# Sequence edits at the interface of a minibinder with Cmr5

The binder covers a surface formed by a helix near the target's N-terminus and a proline- and asparagine-rich loop from much later in the chain. The target is the CRISPR type III-B/RAMP module-associated protein Cmr5 from Cyanophyceae, and the binder is a helical protein of 81 residues.

Target sequence: MRDNLDSFSRQQLEFRIQKAMGEQIDDIIDRINTIAEKFSIGNEDKKSPFRNVLSNAVSPSASIASIKLFIQCQIGKSGASPIWSKRIGNELFATALVLQIEQLIEDANTIVKYIRKSIPKNNPLNNYVDNANNQKELTKEIHLKLVQLYLGYLARKHTALVGEGKFK

Starting binder: PTVDEVVGYIEQLNREIEDAEGSEEEIMDLIELYAEFIVKMEVKNMTESQVREIYSRLDGLDLKEEFREALRRKLEEHLAQ

Computed backbone of the complex, before any changes:
């Protein structure tokens, strides 16, 4: 993973990642609110369909590709929540969610760029983050973390919207 | 880490701050980041006695004043919890 960094440098990099991701949270929540409202996901009284997706996403073997496939498979799966195939115009919710997950790569790229620009010239982390292969690995790691964050908030948003519907 | 190791880390980060290029705001952002990093990542599992020892040693270190003050503030917040 980060075998060529000492412990202090690894801790510093992890801290910088956590800080940069924290600065993206409000934007991510806004995107979640938009998709949640567009597809009226709170109108479903069934248990949250997002728990299984989140459990899959936090698995040690999870990848962006495996998460996307899991979501796409829900469309045709017997017994799956009807939310996955809910349509607004010609757009299915499952497809819209997969696109949101894909678009998070841009946030991951932005975070990597921000981290690289914030590191002082004499810090040894520059050698690590300026390496193209390390940038790719870091981007993949951050992308997965952002997807996990997104799905977690989406599950919470769904629960909140279902609860609001019960009081109307 | 030990108290001596954390003090060494503080001195290393101070050298990076002193050599940093940027606007006053960018340098202050770096100072706050490094002070926060020390407290949240390096001292979080230390005993109160160890943290107080680090705090008392700050006056004897050759640090940029803004970094010393940021460290004092964040260590005080940590100890007050």
């Amino acid at each position: 993973m980060r075998d060529n960094l000492d412990s202090f440098s690894r801790q510093q990099l992890e801290f910088r990642i956590q800080k940069a991701m924290g600065e993206q949270i409000d934007d991510i929540i806004d995107r979640i609110n938009t998709i949640a409202e567009k597809f009226s996901i709170g109108n479903e009284d069934k248990k949250s369909p997002f728990r299984n997706v989140l459990s899959n996403a936090v698995s040690p073997s999870a990848s962006i590709a495996s998460i996307k496939l899991f979501i796409q498979c829900q469309i045709g799966k017997s017994g799956a929540s009807p939310i996955w195939s809910k349509r607004i115009g010609n757009e299915l919710f499952a497809t819209a969610l997969v696109l949101q997950i894909e678009q998070l790569i841009e946030d991951a790229n932005t975070i990597v760029k921000y981290i690289r620009k914030s590191i002082p010239k004499n810090n040894p982390l520059n050698n690590y983050v300026d390496n193209a292969n390390n940038q790719k690995e870091l981007t993949k790691e951050i992308h997965l973390k952002l997807v996990q964050l997104y799905l977690g908030y989406l599950a919470r948003k769904h629960t909140a919207l279902v609860g609001e519907g019960k009081f109307k | 880490p030990t108290v001596d190791e954390v003090v060494g880390y503080i001195e290393q980060l101070n050298r990076e701050i002193e050599d940093a290029e940027g606007s006053e705001e960018e340098i202050m952002d770096l100072i706050e980041l490094y002070a926060e990093f020390i407290v949240k990542m390096e001292v979080k599992n230390m005993t109160e006695s160890q943290v107080r020892e680090i705090y008392s040693r700050l006056d004897g270190l050759d640090l940029k004043e803004e970094f010393r003050e940021a460290l004092r503030r964040k260590l005080e917040e940590h100890l007050a919890q």

All structures and effects of edits described here are computed, not measured. Each trial modifies the parent sequence, meaning the best design up to that point, and is compared with it.

## Trial 1: L30F+L33M+K40R

With L30F+L33M+K40R, all in helix 2, the binder is predicted to bind worse. Phe30 extends from the target's Pro120 to Ser118 and Ile119, Met33 keeps target Phe15 but exchanges Lys19 for Arg16, and Arg40 rests on Phe15 as the lysine did. Meanwhile, binder Glu16 and Asp19 lose hold of target Asn122, which may outweigh the added packing.

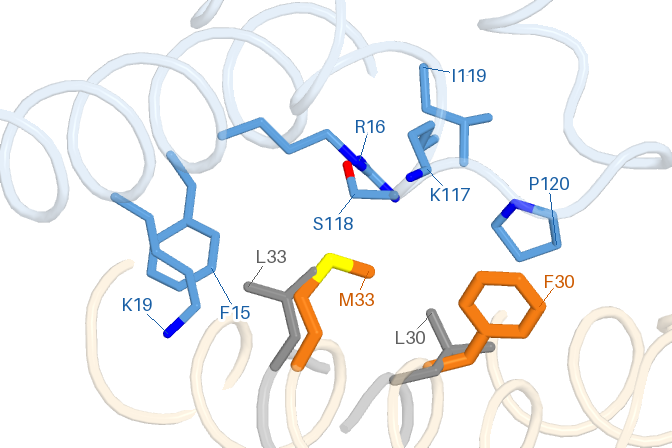
L33M and L30F near target Phe15, Arg16, Lys19 and Pro120, with old side chains gray, new ones orange and target residues blue. The close-ups each come from a single predicted structure, whose polar contacts are dashed; the text counts only contacts that most of the models share.

## Trial 2: D19E+L71V

The D19E+L71V variant is classed as neutral for predicted affinity. In helix 1, the longer Glu19 preserves the aspartate's hydrogen bond to target Asn122, so either acid appears to serve. Position 71, in helix 4, has no stable target contact. The parent sequence is retained.

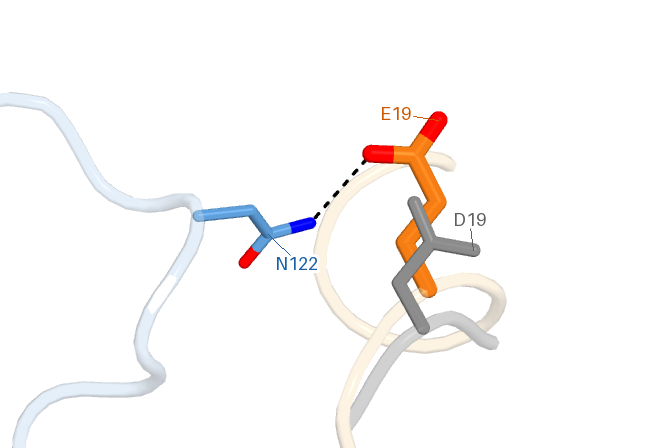
D19E beside target Asn122.

## Trial 3: E21L+E42D

Once E21L+E42D is in the sequence, affinity is expected to be lower. Leucine cannot maintain the salt bridge between the binder's loop residue Glu21 and target Lys121, and the shorter Asp42 only grazes target Phe8, against which Glu42 lay. Either loss could be responsible, and new packing of binder Ile38 on Phe8 does not seem to compensate.

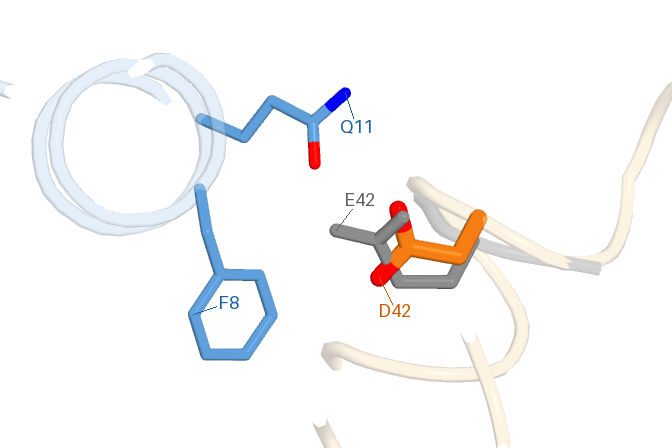
E42D with target Phe8 and Gln11.

## Trial 4: Y9F+F37Q+M41L

Computationally, Y9F+F37Q+M41L binds far less favorably than the parent sequence. No reliable placement on the target emerges. In the parent, Tyr9 touches target Phe8, Met41 touches Gln11 and Phe15, and Phe37 lies among Phe8, Gln11, Gln12 and Phe15. Replacing that central ring with a polar amide is a plausible cause, although it is not tested alone.

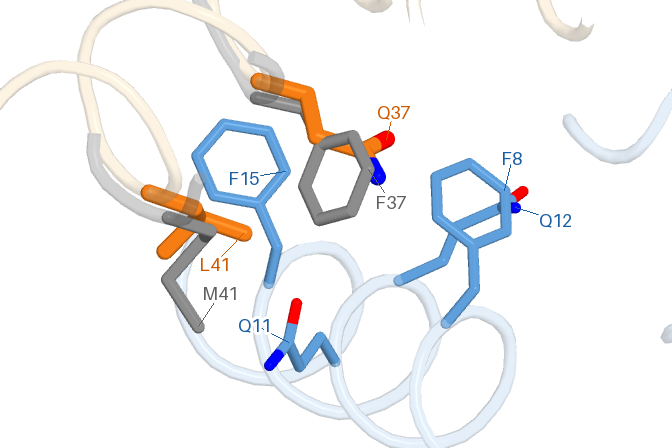
F37Q and M41L with target Phe8, Gln11, Gln12 and Phe15.

## Trial 5: D19N+F37N

The D19N+F37N variant loses predicted affinity. The binder adopts a different pose, in which Asn19 has no steady partner and Asn37 hydrogen-bonds to target Asn52 and Ser55. A small polar residue probably cannot hold the space between the target's phenylalanines as Phe37 does.

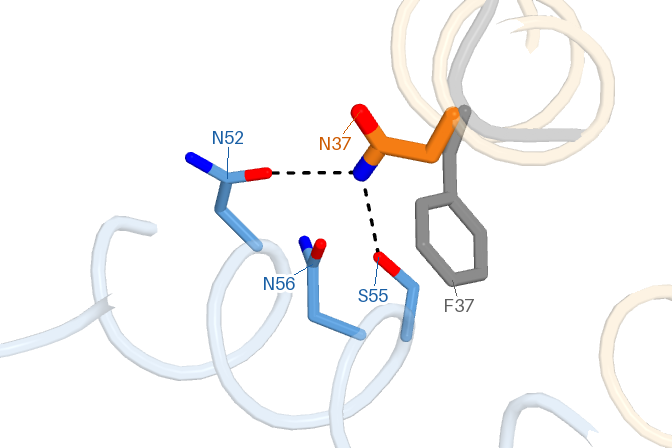
F37N near target Asn52, Ser55 and Asn56, with the old binder laid onto the new pose.

## Trial 6: E24D+V51I

With E24D+V51I, the modelled association seems to hold. These conservative edits, in helices 2 and 3, involve no persistent target contact before or after. The parent sequence is still the starting design.

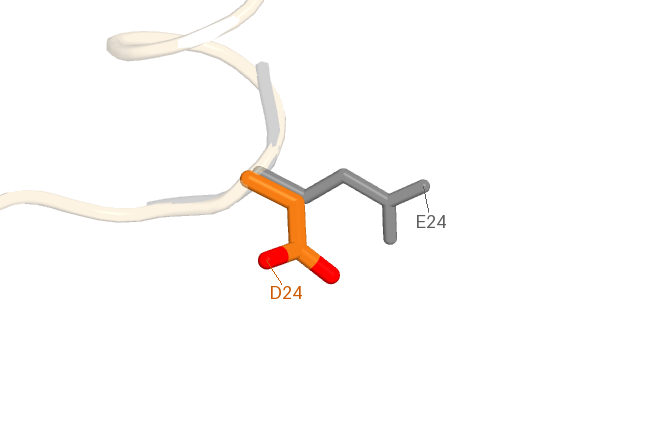
E24D, with no target residue close enough to be drawn.

## Trial 7: M28L+L33F+E42M

As for M28L+L33F+E42M, the binder ends up with better predicted binding. Phe33 keeps the leucine's contacts with target Phe15 and Lys19 and adds Arg16; a ring can lie against both an aromatic neighbor and the hydrocarbon stems of basic residues. Met42 retains target Phe8 and adds Gln11, placing an uncharged chain on a partly nonpolar surface. Binder Met41 also reaches target Glu14, while position 28 stays off the interface. The credit cannot be divided, and all three edits enter the parent sequence.

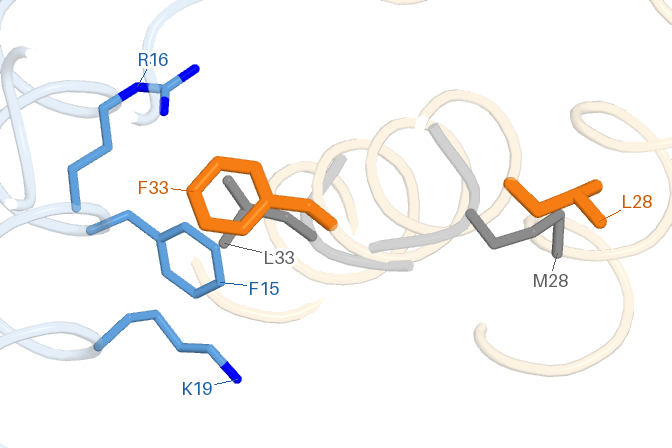
L33F and M28L, with target Phe15, Arg16 and Lys19.

## Trial 8: E16F+F37I

E16F+F37I is classed as strongly affinity-reducing in the prediction. The model cannot place this binder with confidence. Phenylalanine cannot reproduce the side-chain hydrogen bonding of Glu16, which engages target Asn123, and branched isoleucine lacks the broad face of Phe37. Both parts of the site may therefore be disturbed at once.

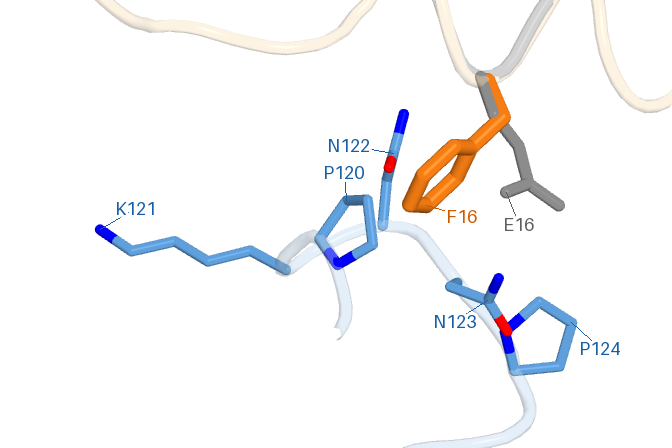
E16F near the target's Pro120 to Pro124, with the variant laid onto the earlier design's pose.

## Trial 9: F33Y+E36D+K40R

Once F33Y+E36D+K40R is introduced, computed affinity is much lower. Yet Tyr33 keeps the phenylalanine's partners, Asp36 keeps the salt bridge to target Lys19, and both Asp36 and Arg40 still touch target Phe15. The contacts do not explain the decline.

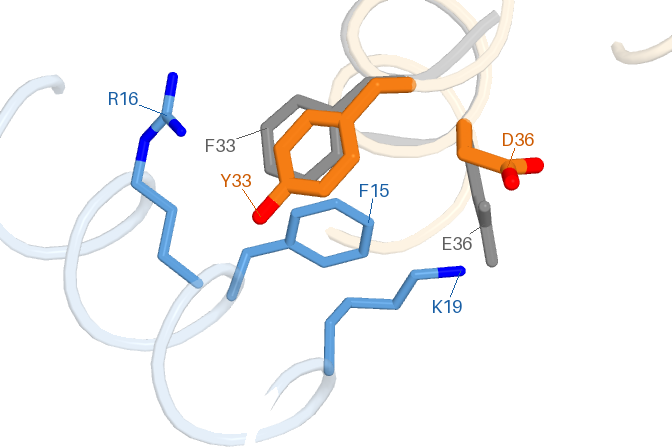
F33Y and E36D with target Phe15, Arg16 and Lys19.

## Trial 10: D19R+E36P+F37M

In the computation, D19R+E36P+F37M compares very unfavorably with the parent sequence. Arg19 only brushes target Asn122, like Asp19 in this parent. Pro36 gives up Phe15 and the Lys19 salt bridge, and may distort helix 2. Met37 retains target Gln12 and Phe15 but loses Phe8 and Gln11. Binder Met41 and Met42 also shed contacts, suggesting a loosened helix despite a new hydrogen bond from binder Asn45 to Gln11.

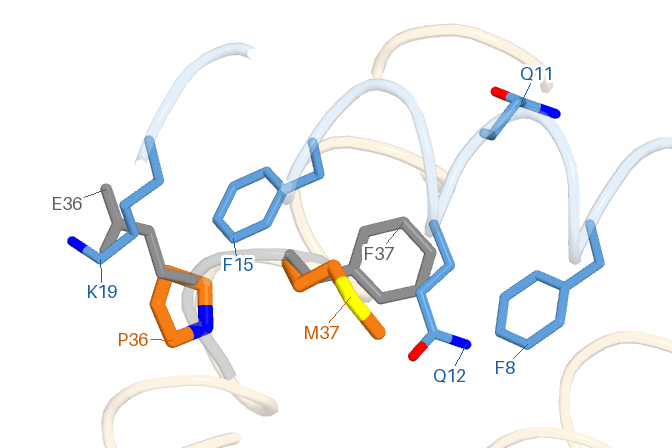
F37M and E36P with target Phe8, Gln11, Gln12, Phe15 and Lys19.

## Trial 11: E16T+E21L+M42V

The E16T+E21L+M42V variant is predicted to lose a great deal of affinity. Thr16 rests on target Pro120 and abandons Asn122 and Asn123, Leu21 again forfeits the Lys121 salt bridge, and Val42 keeps Phe8 but loses Gln11. Although binder Tyr34 gains a hydrogen bond to target Gln12, the weakened polar attachment to the loop is a likely contributor.

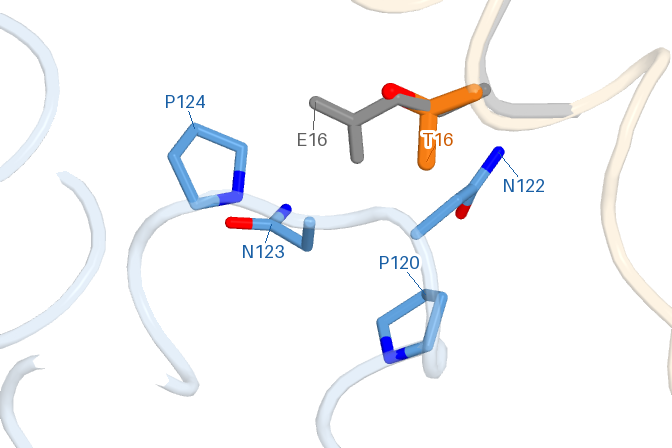
E16T with target Pro120, Asn122, Asn123 and Pro124.

## Trial 12: D19T+E36I

With D19T+E36I, the predicted association deteriorates. Thr19 forms a hydrogen bond to target Asn122, which Asp19 scarcely reaches in this parent. Ile36 still lies on target Phe15 but has no charge to pair with Lys19, making the lost salt bridge the likelier cause.

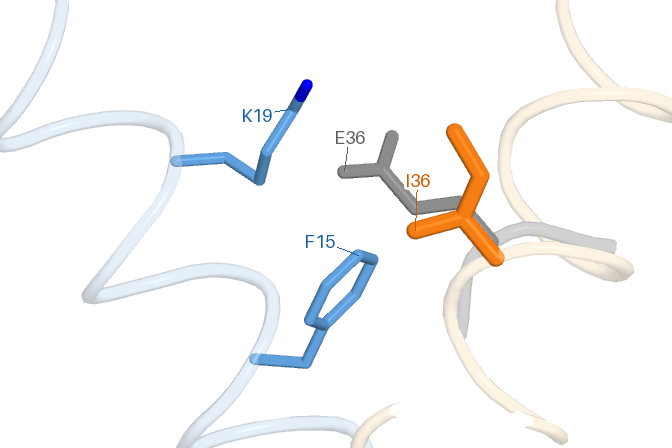
E36I with target Phe15 and Lys19.

## Trial 13: F33E+E36R

As for F33E+E36R, modelled binding ends up far worse. No dependable pose is obtained. Glu33 replaces the ring that lay against target Phe15, Arg16 and Lys19, while Arg36 substitutes a positive charge for the acid paired with Lys19. Lost packing and charge repulsion could both contribute.

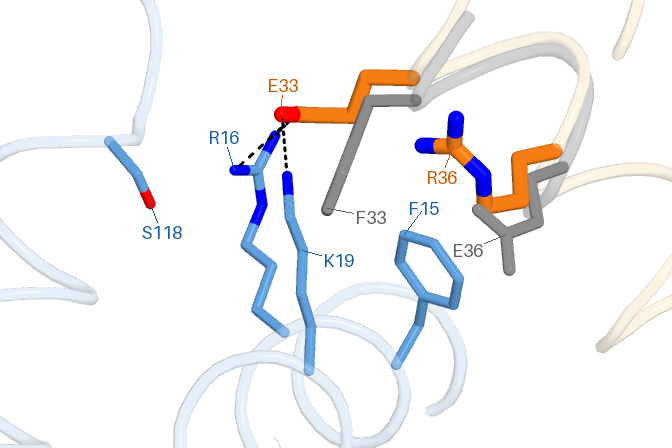
F33E and E36R with target Phe15, Arg16, Lys19 and Ser118.

## Trial 14: F33L+K74Y

F33L+K74Y falls in the affinity-neutral class of predictions. Leu33 now reaches the same target residues as Phe33, and position 74, in helix 4, stays clear of the target. Binder Glu36 gains packing on Lys19, while Met41 loses target Glu14. This reversion suggests that the ring at position 33 does not by itself account for the gain in trial 7. The parent sequence keeps Phe33.

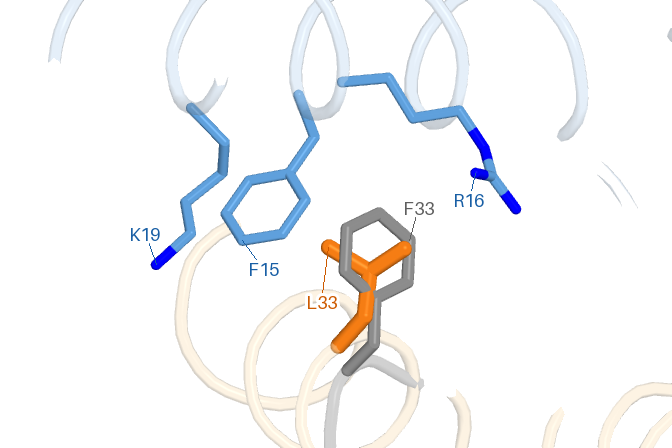
F33L with target Phe15, Arg16 and Lys19.

## Trial 15: M41F+L79F

Once M41F+L79F is in place, predicted affinity is higher. Phe41 keeps target Gln11 and exchanges Glu14 and Phe15 for Phe8. Binder Ile38 also meets Phe8 as Met42 leaves it, Tyr34 packs against target Pro120, and Asn45 hydrogen-bonds to Gln11. Since position 79 has no steady target contact, aromatic packing around Phe8 is the more direct explanation, though the edits are not separated. Both are carried forward.

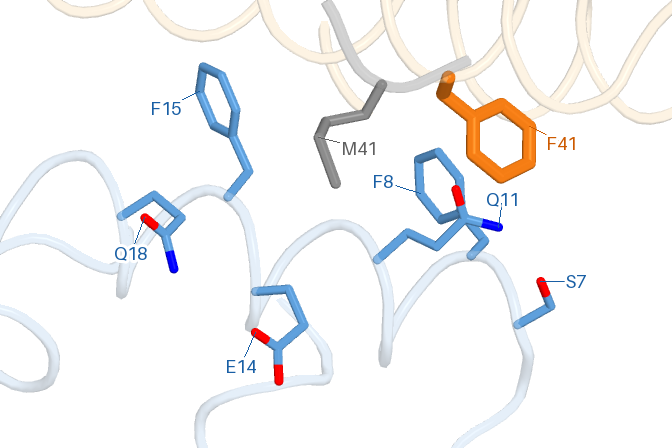
M41F with target Ser7, Phe8, Gln11, Glu14, Phe15 and Gln18.

## The resulting design

The best design overall carries M28L+L33F+M41F+E42M+L79F. It is predicted to bind far better than the starting binder, with a confidently modelled interface.

Final binder: PTVDEVVGYIEQLNREIEDAEGSEEEILDLIEFYAEFIVKFMVKNMTESQVREIYSRLDGLDLKEEFREALRRKLEEHFAQ

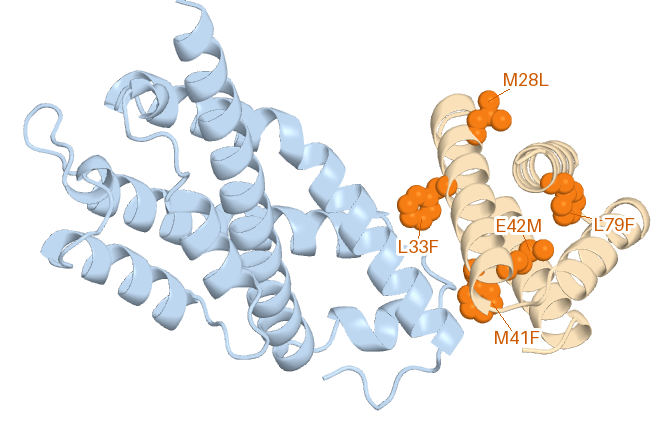
The final complex, with the target pale blue, the binder pale orange and side chains that differ from the start as orange spheres.

## What the target wants from a binder

The predictions favor a nonpolar, largely aromatic face on helix 2, set against the target's Phe8 and Phe15. Binder Phe37 is its center: every variant replacing it fares worse, though always alongside other edits. Tyr9, Leu13, Ile38 and Phe41 surround Phe8, while Lys40 flanks Phe15. Position 33 accepts phenylalanine or leucine, and methionine at 42 belongs to an improved combination but has no steady contact in the final complex.

Around this core, the predictions favor glutamate at binder position 36 for target Lys19 and at 16 for Asn123. Tyr34 links the two parts of the site through hydrogen bonds to target Arg16 and Asn123, and joins Leu30 on Pro120. Position 19 can offer either acid to Asn122, and Asn45 pairs with Gln11.

The changes to avoid, as far as combined edits can show, are loss of the ring at 37, charge at 33, and replacement of the glutamates at 16, 21 and 36. Even conservative edits facing Phe15 and Lys19 can together be costly in the model, whereas those tried away from the interface appear well tolerated.